# Side-chain requirements for a minibinder against an MBL fold metallo-hydrolase

The target is a bacterial MBL fold metallo-hydrolase, or possibly one domain of it, with the sequence: MNGHPAHDNAVYEVFALRYATHDDRRSGENYLGEDPHDDVAMPLDFYVWVIRGMGRTVLVDTGFDAPTAARRKRRYLHSPVELLAELGIDAADVDDVIITHMHYDHAGNIRAFPAATLHIQDAEMAYCTGRCMCHEAIRKPFEARDVCAAIERLHAGRVRFADGDHEVAAGIHTRLIGGHTAGLQVVRVRTARGYVVLASDAAHYWDHIRSKRPFPIVFNVARMLDGHAAIEALADGPDHIIPGHDPAVRLRFPSWNGHPDIVALHAPPLHDTHTNAAASRTAASNPATASADVQLETGETQ

The starting design is a 70-residue minibinder: SLTEEQREYIISEIRLRVYVIYYELRYEDEPDEDFIESLLSKIEILVRALRYGNPDFEALLNSADDDDDD

In silico complex, binder last:
């Protein structure tokens, strides 16, 4: 059977939903070891992501709730459930949730999605239920109740495990990266602008990839650093890698319907540096021709 | 006048844009000047909202994003 046109043409909308922030964070808190930025402001945002299209809705991570935000001193802006409702998505109707990893800010609302099948890596479940959790430094970013929620879902027959690569649906794939946690996975999604990679905590900020430096909460440093290259290979370009906590995501992508905390990751970024690089190459080929070929001088989106 | 929540939001939005400008200047061989100018324009709107207590700053920010104002 040759590829059916509908199967080969699966494309999705992808939204980043900012539900919380740690906005007084500084760069010294974001790197293992030496701070490369000399103590600058470096805010940390909390997102969940939703993939929509082809008659399906897939949620990526669940965030945390307001009581957890208070205990952990995070500024809570909206619940993920409220943000989904803004998009017209009822939490009760979400059939699939991809859990990138089981930290509190990704697995903290599993119970809000009672119909969902969870998609988790074997290594992540083993990690968060295994002997590493005897160490407080390792278990600190987990909430035991979130792990218990995943175990309850497993015993209800609604957890699908992966070991490496997995196709959740046509055009939606998970890939085991590890590093940040033992079983952290990223999500690769086909969109109208190519494949977008939801990196989650494989890369907290774009700067971790560019600087080749790890985030300080890390299970295996070498795997985290190798994971940056793996993400780059999975994405169709640098504007297609979506970091897990970088607040610049809200400024680089168009807002959905003017909402300050919902952005469209399937849309072209607002300030595409690739366009500037292409324009530079064209202008450099012939100075006289380049003068005659000067287009609009500014500003109009092309 | 601004509520305390509105003031905190404005300061957070200024801080975010300062961070993005820093990042753009530190790592880009050819910084996107139009992007930086856009960020600075919005910082000015936010600072004026803070100074003058204007609660309608979100509308002003959204207008600044829209270049089509025939």
């Amino acid at each position: 059977m040759n590829g059916h046109p509908a199967h080969d043409n699966a494309v999705y909308e992808v939204f980043a939903l900012r539900y919380a922030t740690h906005d007084d964070r500084r760069s010294g808190e974001n790197y293992l070891g030496e701070d490369p930025h000399d103590d600058v402001a470096m805010p940390l945002d909390f997102y969940v992501w939703v993939i929509r299209g082809m008659g399906r809705t897939v949620l990526v991570d669940t965030g945390f709730d307001a009581p957890t935000a208070a205990r952990r001193k995070r500024r809570y802006l909206h619940s993920p459930v409220e943000l989904l409702a803004e998009l017209g998505i009822d939490a009760a109707d979400v059939d699939d949730v991809i859990i990138t990893h089981m930290h509190y800010d990704h697995a903290g609302n599993i119970r809000a999605f009672p119909a969902a099948t969870l998609h988790i890596q074997d290594a992540e479940m083993a990690y968060c239920t295994g002997r590493c959790m005897c160490h407080e430094a390792i278990r600190k970013p987990f909430e035991a109740r979130d792990v218990c929620a995943a175990i309850e879902r497993l015993h209800a027959g609604r957890v699908r495990f992966a070991d490496g690569d997995h196709e959740v649906a046509a055009g939606i794939h998970t890939r085991l990266i590890g590093g940040h946690t033992a079983g952290l996975q990223v999500v690769r999604v086909r969109t109208a602008r190519g494949y977008v990679v939801l990196a989650s905590d494989a890369a907290h900020y774009w700067d971790h990839i560019r600087s080749k430096r790890p985030f300080p909460i890390v299970f295996n440093v070498a795997r985290m650093l190798d994971g940056h290259a793996a993400i780059e290979a999975l994405a169709d370009g640098p504007d297609h890698i979506i970091p897990g906590h970088d607040p610049a995501v809200r400024l680089r992508f168009p807002s959905w319907n003017g909402h300050p905390d919902i952005v469209a990751l399937h849309a072209p970024p607002l300030h595409d540096t690739h366009t500037n690089a292409a324009a530079s190459r064209t202008a450099a080929s012939n100075p006289a021709t380049a003068s005659a070929d000067v287009q609009l001088e500014t500003g109009e989106t092309q | 006048s601004l509520t305390e929540e509105q003031r905190e939001y404005i300061i957070s939005e200024i801080r975010l844009r300062v961070y993005v400008i820093y990042y753009e200047l530190r790592y880009e061989d050819e910084p996107d000047e139009d992007f930086i100018e856009s960020l600075l324009s919005k910082i000015e709107i936010l600072v004026r909202a803070l100074r003058y207590g204007n609660p309608d700053f979100e509308a002003l920010l959204n207008s600044a994003d829209d270049d089509d104002d025939d």

The site combines a target helix bearing P247, A248 and L251 with loops that contribute H37, V40, M42 and P43. Around these largely nonpolar residues lie charged ones, including R18, D23, D207, R210, R250 and R252. The binder meets this surface mainly through its first helix. All structures and binding effects described here come from computation rather than measurement.

## 1. Y19R

Y19, in the binder's first helix, rests against target M42, P43 and P247 and hydrogen-bonds to D246. Once Y19R is made, the predicted interaction is severely undermined relative to the starting design. The variant has no reliably modelled pose, so its contacts are unknown. A flexible, charged arginine is probably a poor substitute for a ring among methionine and proline side chains. The starting design remains the current lead.

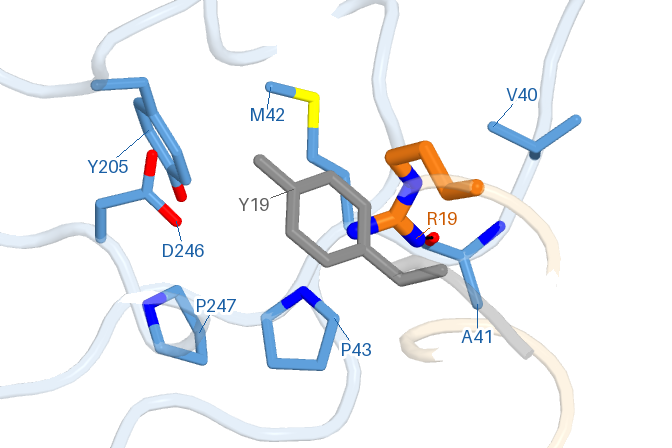
Y19R near target M42, P43, D246 and P247, with the old side chain in gray, the new one in orange and target residues in blue. Dashes in these pictures mark polar contacts in a single prediction; only those that persist from model to model count as bonds in the text.

## 2. Y9H and E13R

Y9H and E13R both alter the first helix, where Y9 grazes target R18 and P260, and E13 forms salt bridges with target R18 and R250. This variant's predicted binding is weaker than that of the current lead, and it is set aside. Its placement is uncertain. Reversing a charge beside arginines plausibly causes repulsion, although a contribution from Y9H cannot be excluded.

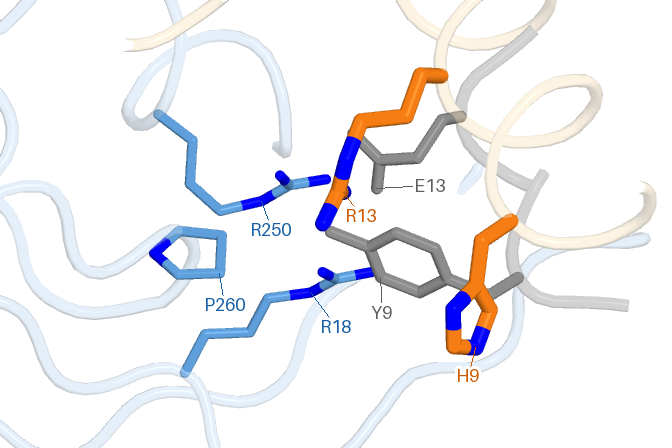
Y9H and E13R with target R18, R250 and P260.

## 3. R26P

R26, at the end of the binder's first helix, lies against target H37 and hydrogen-bonds to it and to the backbone of target P36. In the prediction, R26P appears to compromise binding, and it is dropped. No dependable pose emerges. Proline cannot donate those hydrogen bonds and may also distort the end of the helix.

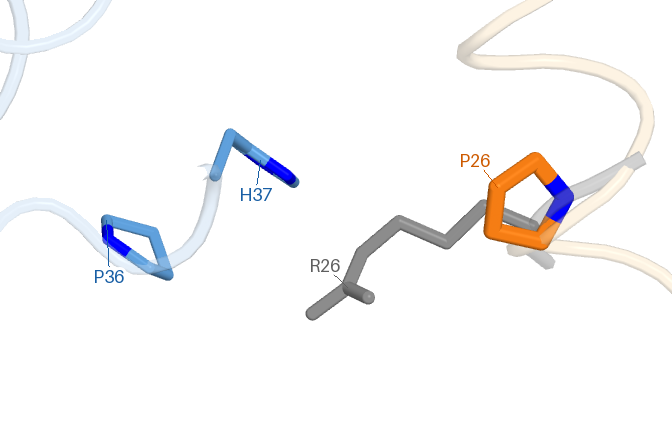
R26P beside target P36 and H37.

## 4. V20R and Y22W

In the first helix, V20 sits against target A248 and L251, while Y22 contacts target V40 and hydrogen-bonds to H37. Once V20R and Y22W are made, the modelled interaction is greatly weakened, and neither is kept. The binder can no longer be placed with confidence. A charge on a nonpolar patch or an oversized ring beside target H37 could be responsible, but the paired substitutions leave this unresolved.

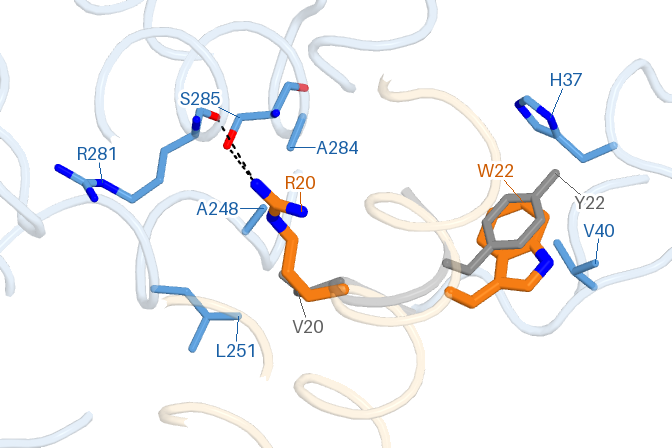
V20R and Y22W with target residues including H37, V40, A248 and L251.

## 5. Y27K

Y27K replaces a tyrosine in the loop after the first helix that touches target H37, D207 and R210 and hydrogen-bonds to D207. Here the predicted binding is stronger than that of the current lead, and the substitution is carried forward.

K27 only brushes target T273, but the binder shifts. Its Y9 now meets target L77, L16 meets target P43, and Y19 meets target Y205. Meanwhile L16 leaves target L251, and R26 loses its hydrogen bond to the target P36 backbone. The gain may therefore come from reseating the helix more than from any lysine contact.

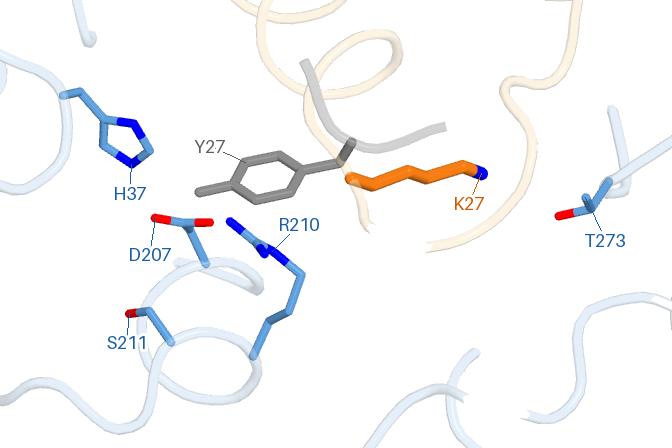
Y27K with target H37, D207, R210, S211 and T273.

## 6. R15L

In the current lead, R15 of the first helix hydrogen-bonds to the backbone of target D23 and lies along target D24 and P43. As computed, R15L appears to compromise binding severely, so arginine stays. The resulting pose is unreliable. Leucine offers neither a side-chain hydrogen-bond donor nor a positive charge, which probably makes it ill suited to this acidic loop.

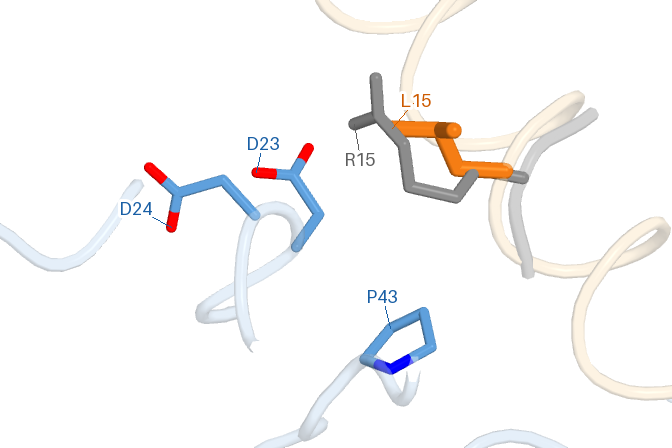
R15L beside target D23, D24 and P43.

## 7. D34G

D34, in the binder's second helix, makes only marginal contact with target H271. Once D34G is made, the predicted interaction is essentially preserved, and the current lead stands. Glycine makes no persistent target contact, suggesting that the aspartate contributes little.

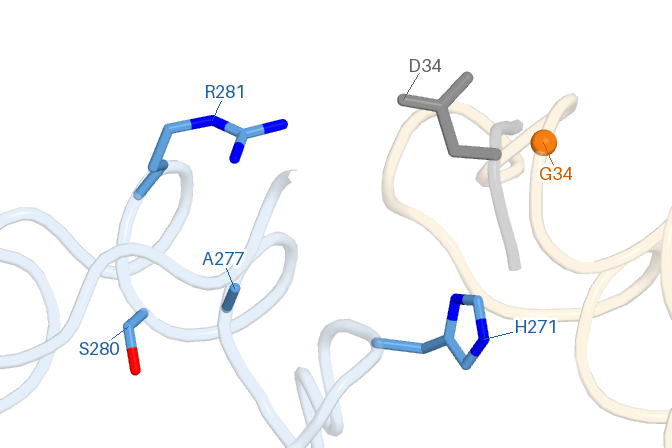
D34G with target H271, A277, S280 and R281.

## 8. E33I

E33I changes a second-helix residue that has no stable contact with the target. The variant's computed binding is weaker than that of the current lead, and it is not retained. Isoleucine likewise finds no steady partner, while binder R15 loses its hydrogen bond to the target D23 backbone. Local contacts do not explain the decline, which may be indirect.

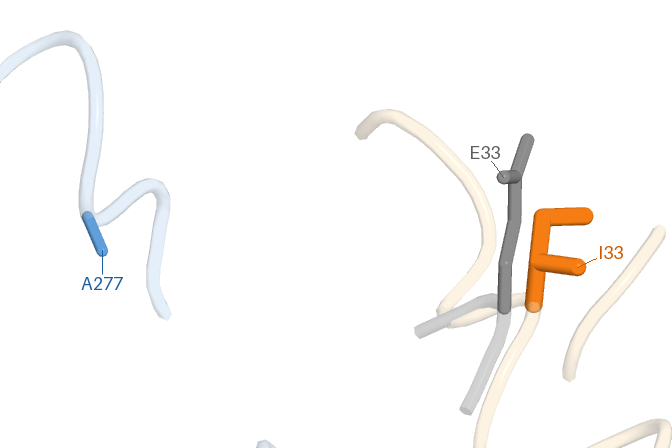
E33I with target A277.

## 9. D69E

D69 lies in the binder's acidic tail, without lasting target contact. In the model, D69E appears to be neutral, and it is not adopted. Glutamate also stays clear of the target, so conserving the charge here presumably changes little.

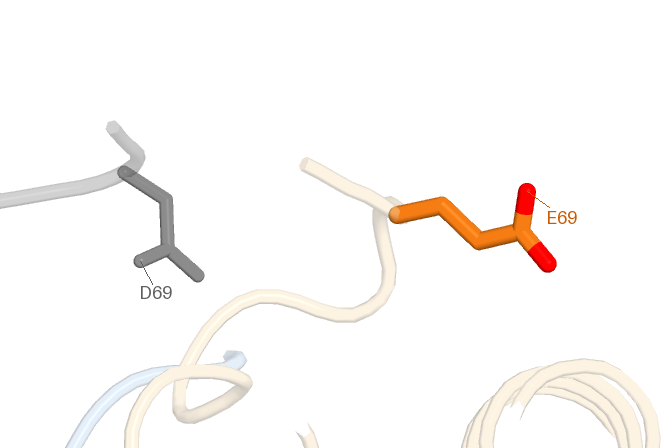
D69E, with the old binder laid onto the new pose and no target residue close enough to draw.

## 10. R15K and Y23V

In the first helix, R15 engages target D23, D24 and P43, while Y23 leans on target D207. Once R15K and Y23V are made, the predicted interaction is strengthened, and both enter the current lead.

The pose moves: K15 forms a salt bridge with target D24, V23 has no steady contact, and Y19 gives up its hydrogen bond to target D246. Taken with R15L, this suggests that the acidic loop favors a positive side chain at binder position 15. Neither substitution is tested alone, however, so the gain belongs to the pair.

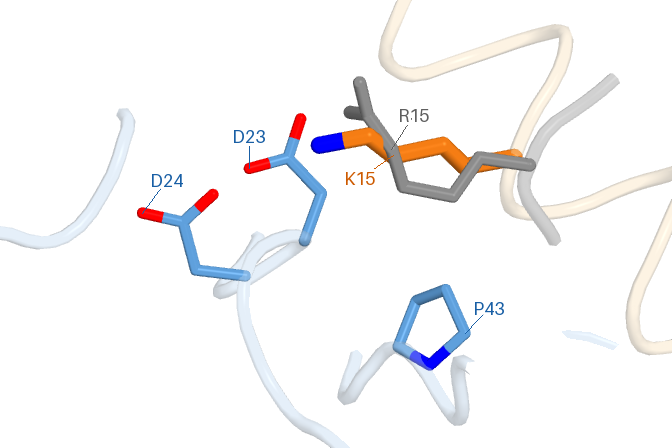
R15K beside target D23, D24 and P43.

## 11. F35Q

F35Q removes a second-helix ring that rests on target L251, R252 and H271. Binding of this variant is predicted to be weaker than that of the current lead, which keeps its phenylalanine. Glutamine only skims target L251 and R252, although binder K15 gains a hydrogen bond to the target D23 backbone. The lost aromatic packing probably outweighs that addition.

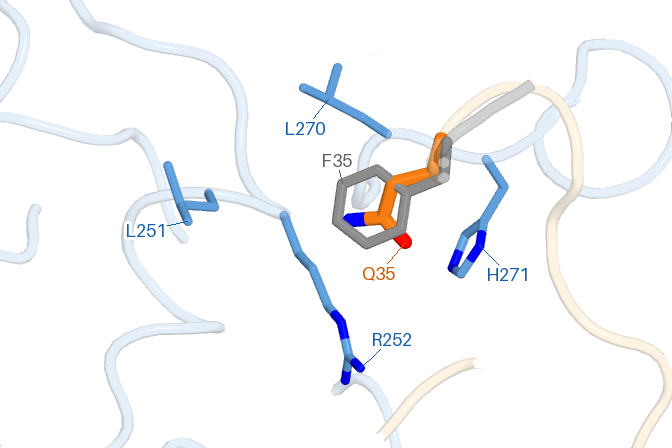
F35Q with target L251, R252, L270 and H271.

## 12. Y19T

Binder Y19 now nestles among target M42, P43, Y205 and P247. By the calculation, Y19T appears to compromise binding greatly, and it is rejected.

Threonine hydrogen-bonds to the backbone of target A41 in an altered pose. Binder L16, Y22 and V23 gain contacts with target L251, the H37 backbone and D207, respectively. However, binder E8 loses a salt bridge with target R75, Y9 leaves target L77, and S12 loses its hydrogen bond to target D23. As with Y19R, the likely cost is the loss of a ring that fills this largely nonpolar region.

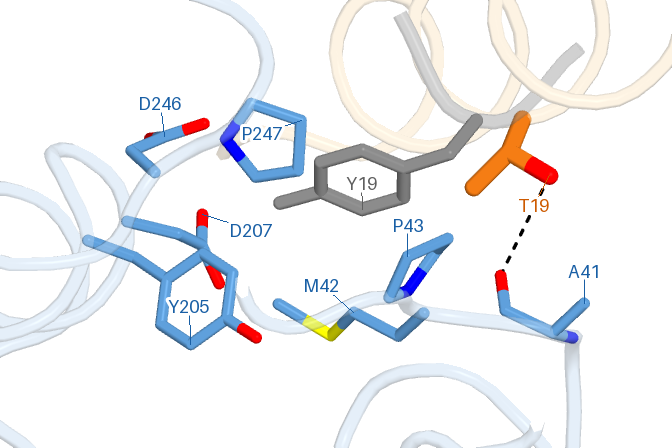
Y19T among target residues including A41, M42, P43, Y205 and P247.

## 13. E30S

E30, in the loop between the binder's first and second helices, has no consistent target partner. Once E30S is made, the modelled interaction stays on par with that of the current lead, which is unchanged. Serine is similarly unengaged, and a new contact between binder K27 and target H274 brings no evident benefit.

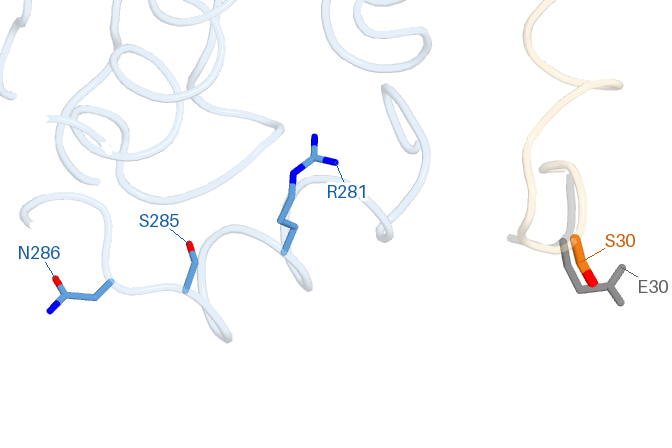
E30S with target R281, S285 and N286.

## 14. L16A

L16A shortens a first-helix side chain that lies against target P43 and P247. This variant's predicted binding is stronger than that of the current lead, which it replaces. Alanine retains contact with target P247, the pose adjusts, and binder K15 gains a hydrogen bond to the target D23 backbone. A smaller side chain may let the helix settle more favorably.

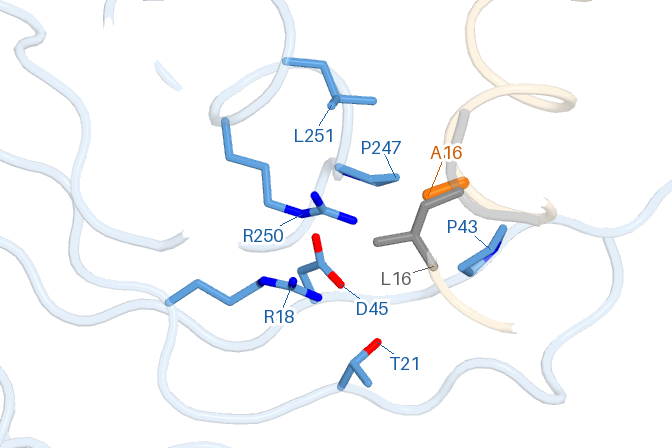
L16A with target residues including R18, T21, P43, P247 and L251.

## The final design and what the target favors

The best design overall carries R15K, L16A, Y23V and Y27K: SLTEEQREYIISEIKARVYVIYVELRKEDEPDEDFIESLLSKIEILVRALRYGNPDFEALLNSADDDDDD

Its interface is modelled with confidence, and its predicted binding is far stronger than that of the starting design.

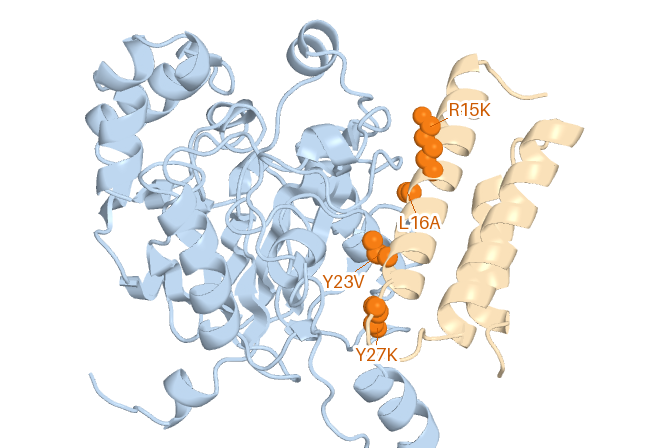
The final complex, with the target in pale blue, the binder in pale orange and side chains that differ from the start as orange spheres.

The predictions favor a binder whose first helix presents a nonpolar center with polar edges. The clearest preferences are tyrosine at position 19, against target M42, P43, Y205 and P247, and a positive residue at 15, facing target D23 and D24. Alanine is preferred to leucine at 16, lysine to tyrosine at 27, and phenylalanine to glutamine at 35 in the second helix.

Evidence from paired substitutions is less direct, but is consistent with an acidic residue at 13 facing target R18 and R250, a compact nonpolar one at 20, tyrosine at 22 and valine at 23. The final model also links binder E8 to target R75, S12 to target D23, E24 to target R252 and N62 to the target G258 backbone, though none of these positions is varied.

The predictions disfavor removing the rings at binder positions 19 and 35, or placing leucine at 15, proline at 26 or isoleucine at 33. More tentatively, they also disfavor arginine at 13, where it would face like charges, and at 20, where it would meet a nonpolar surface.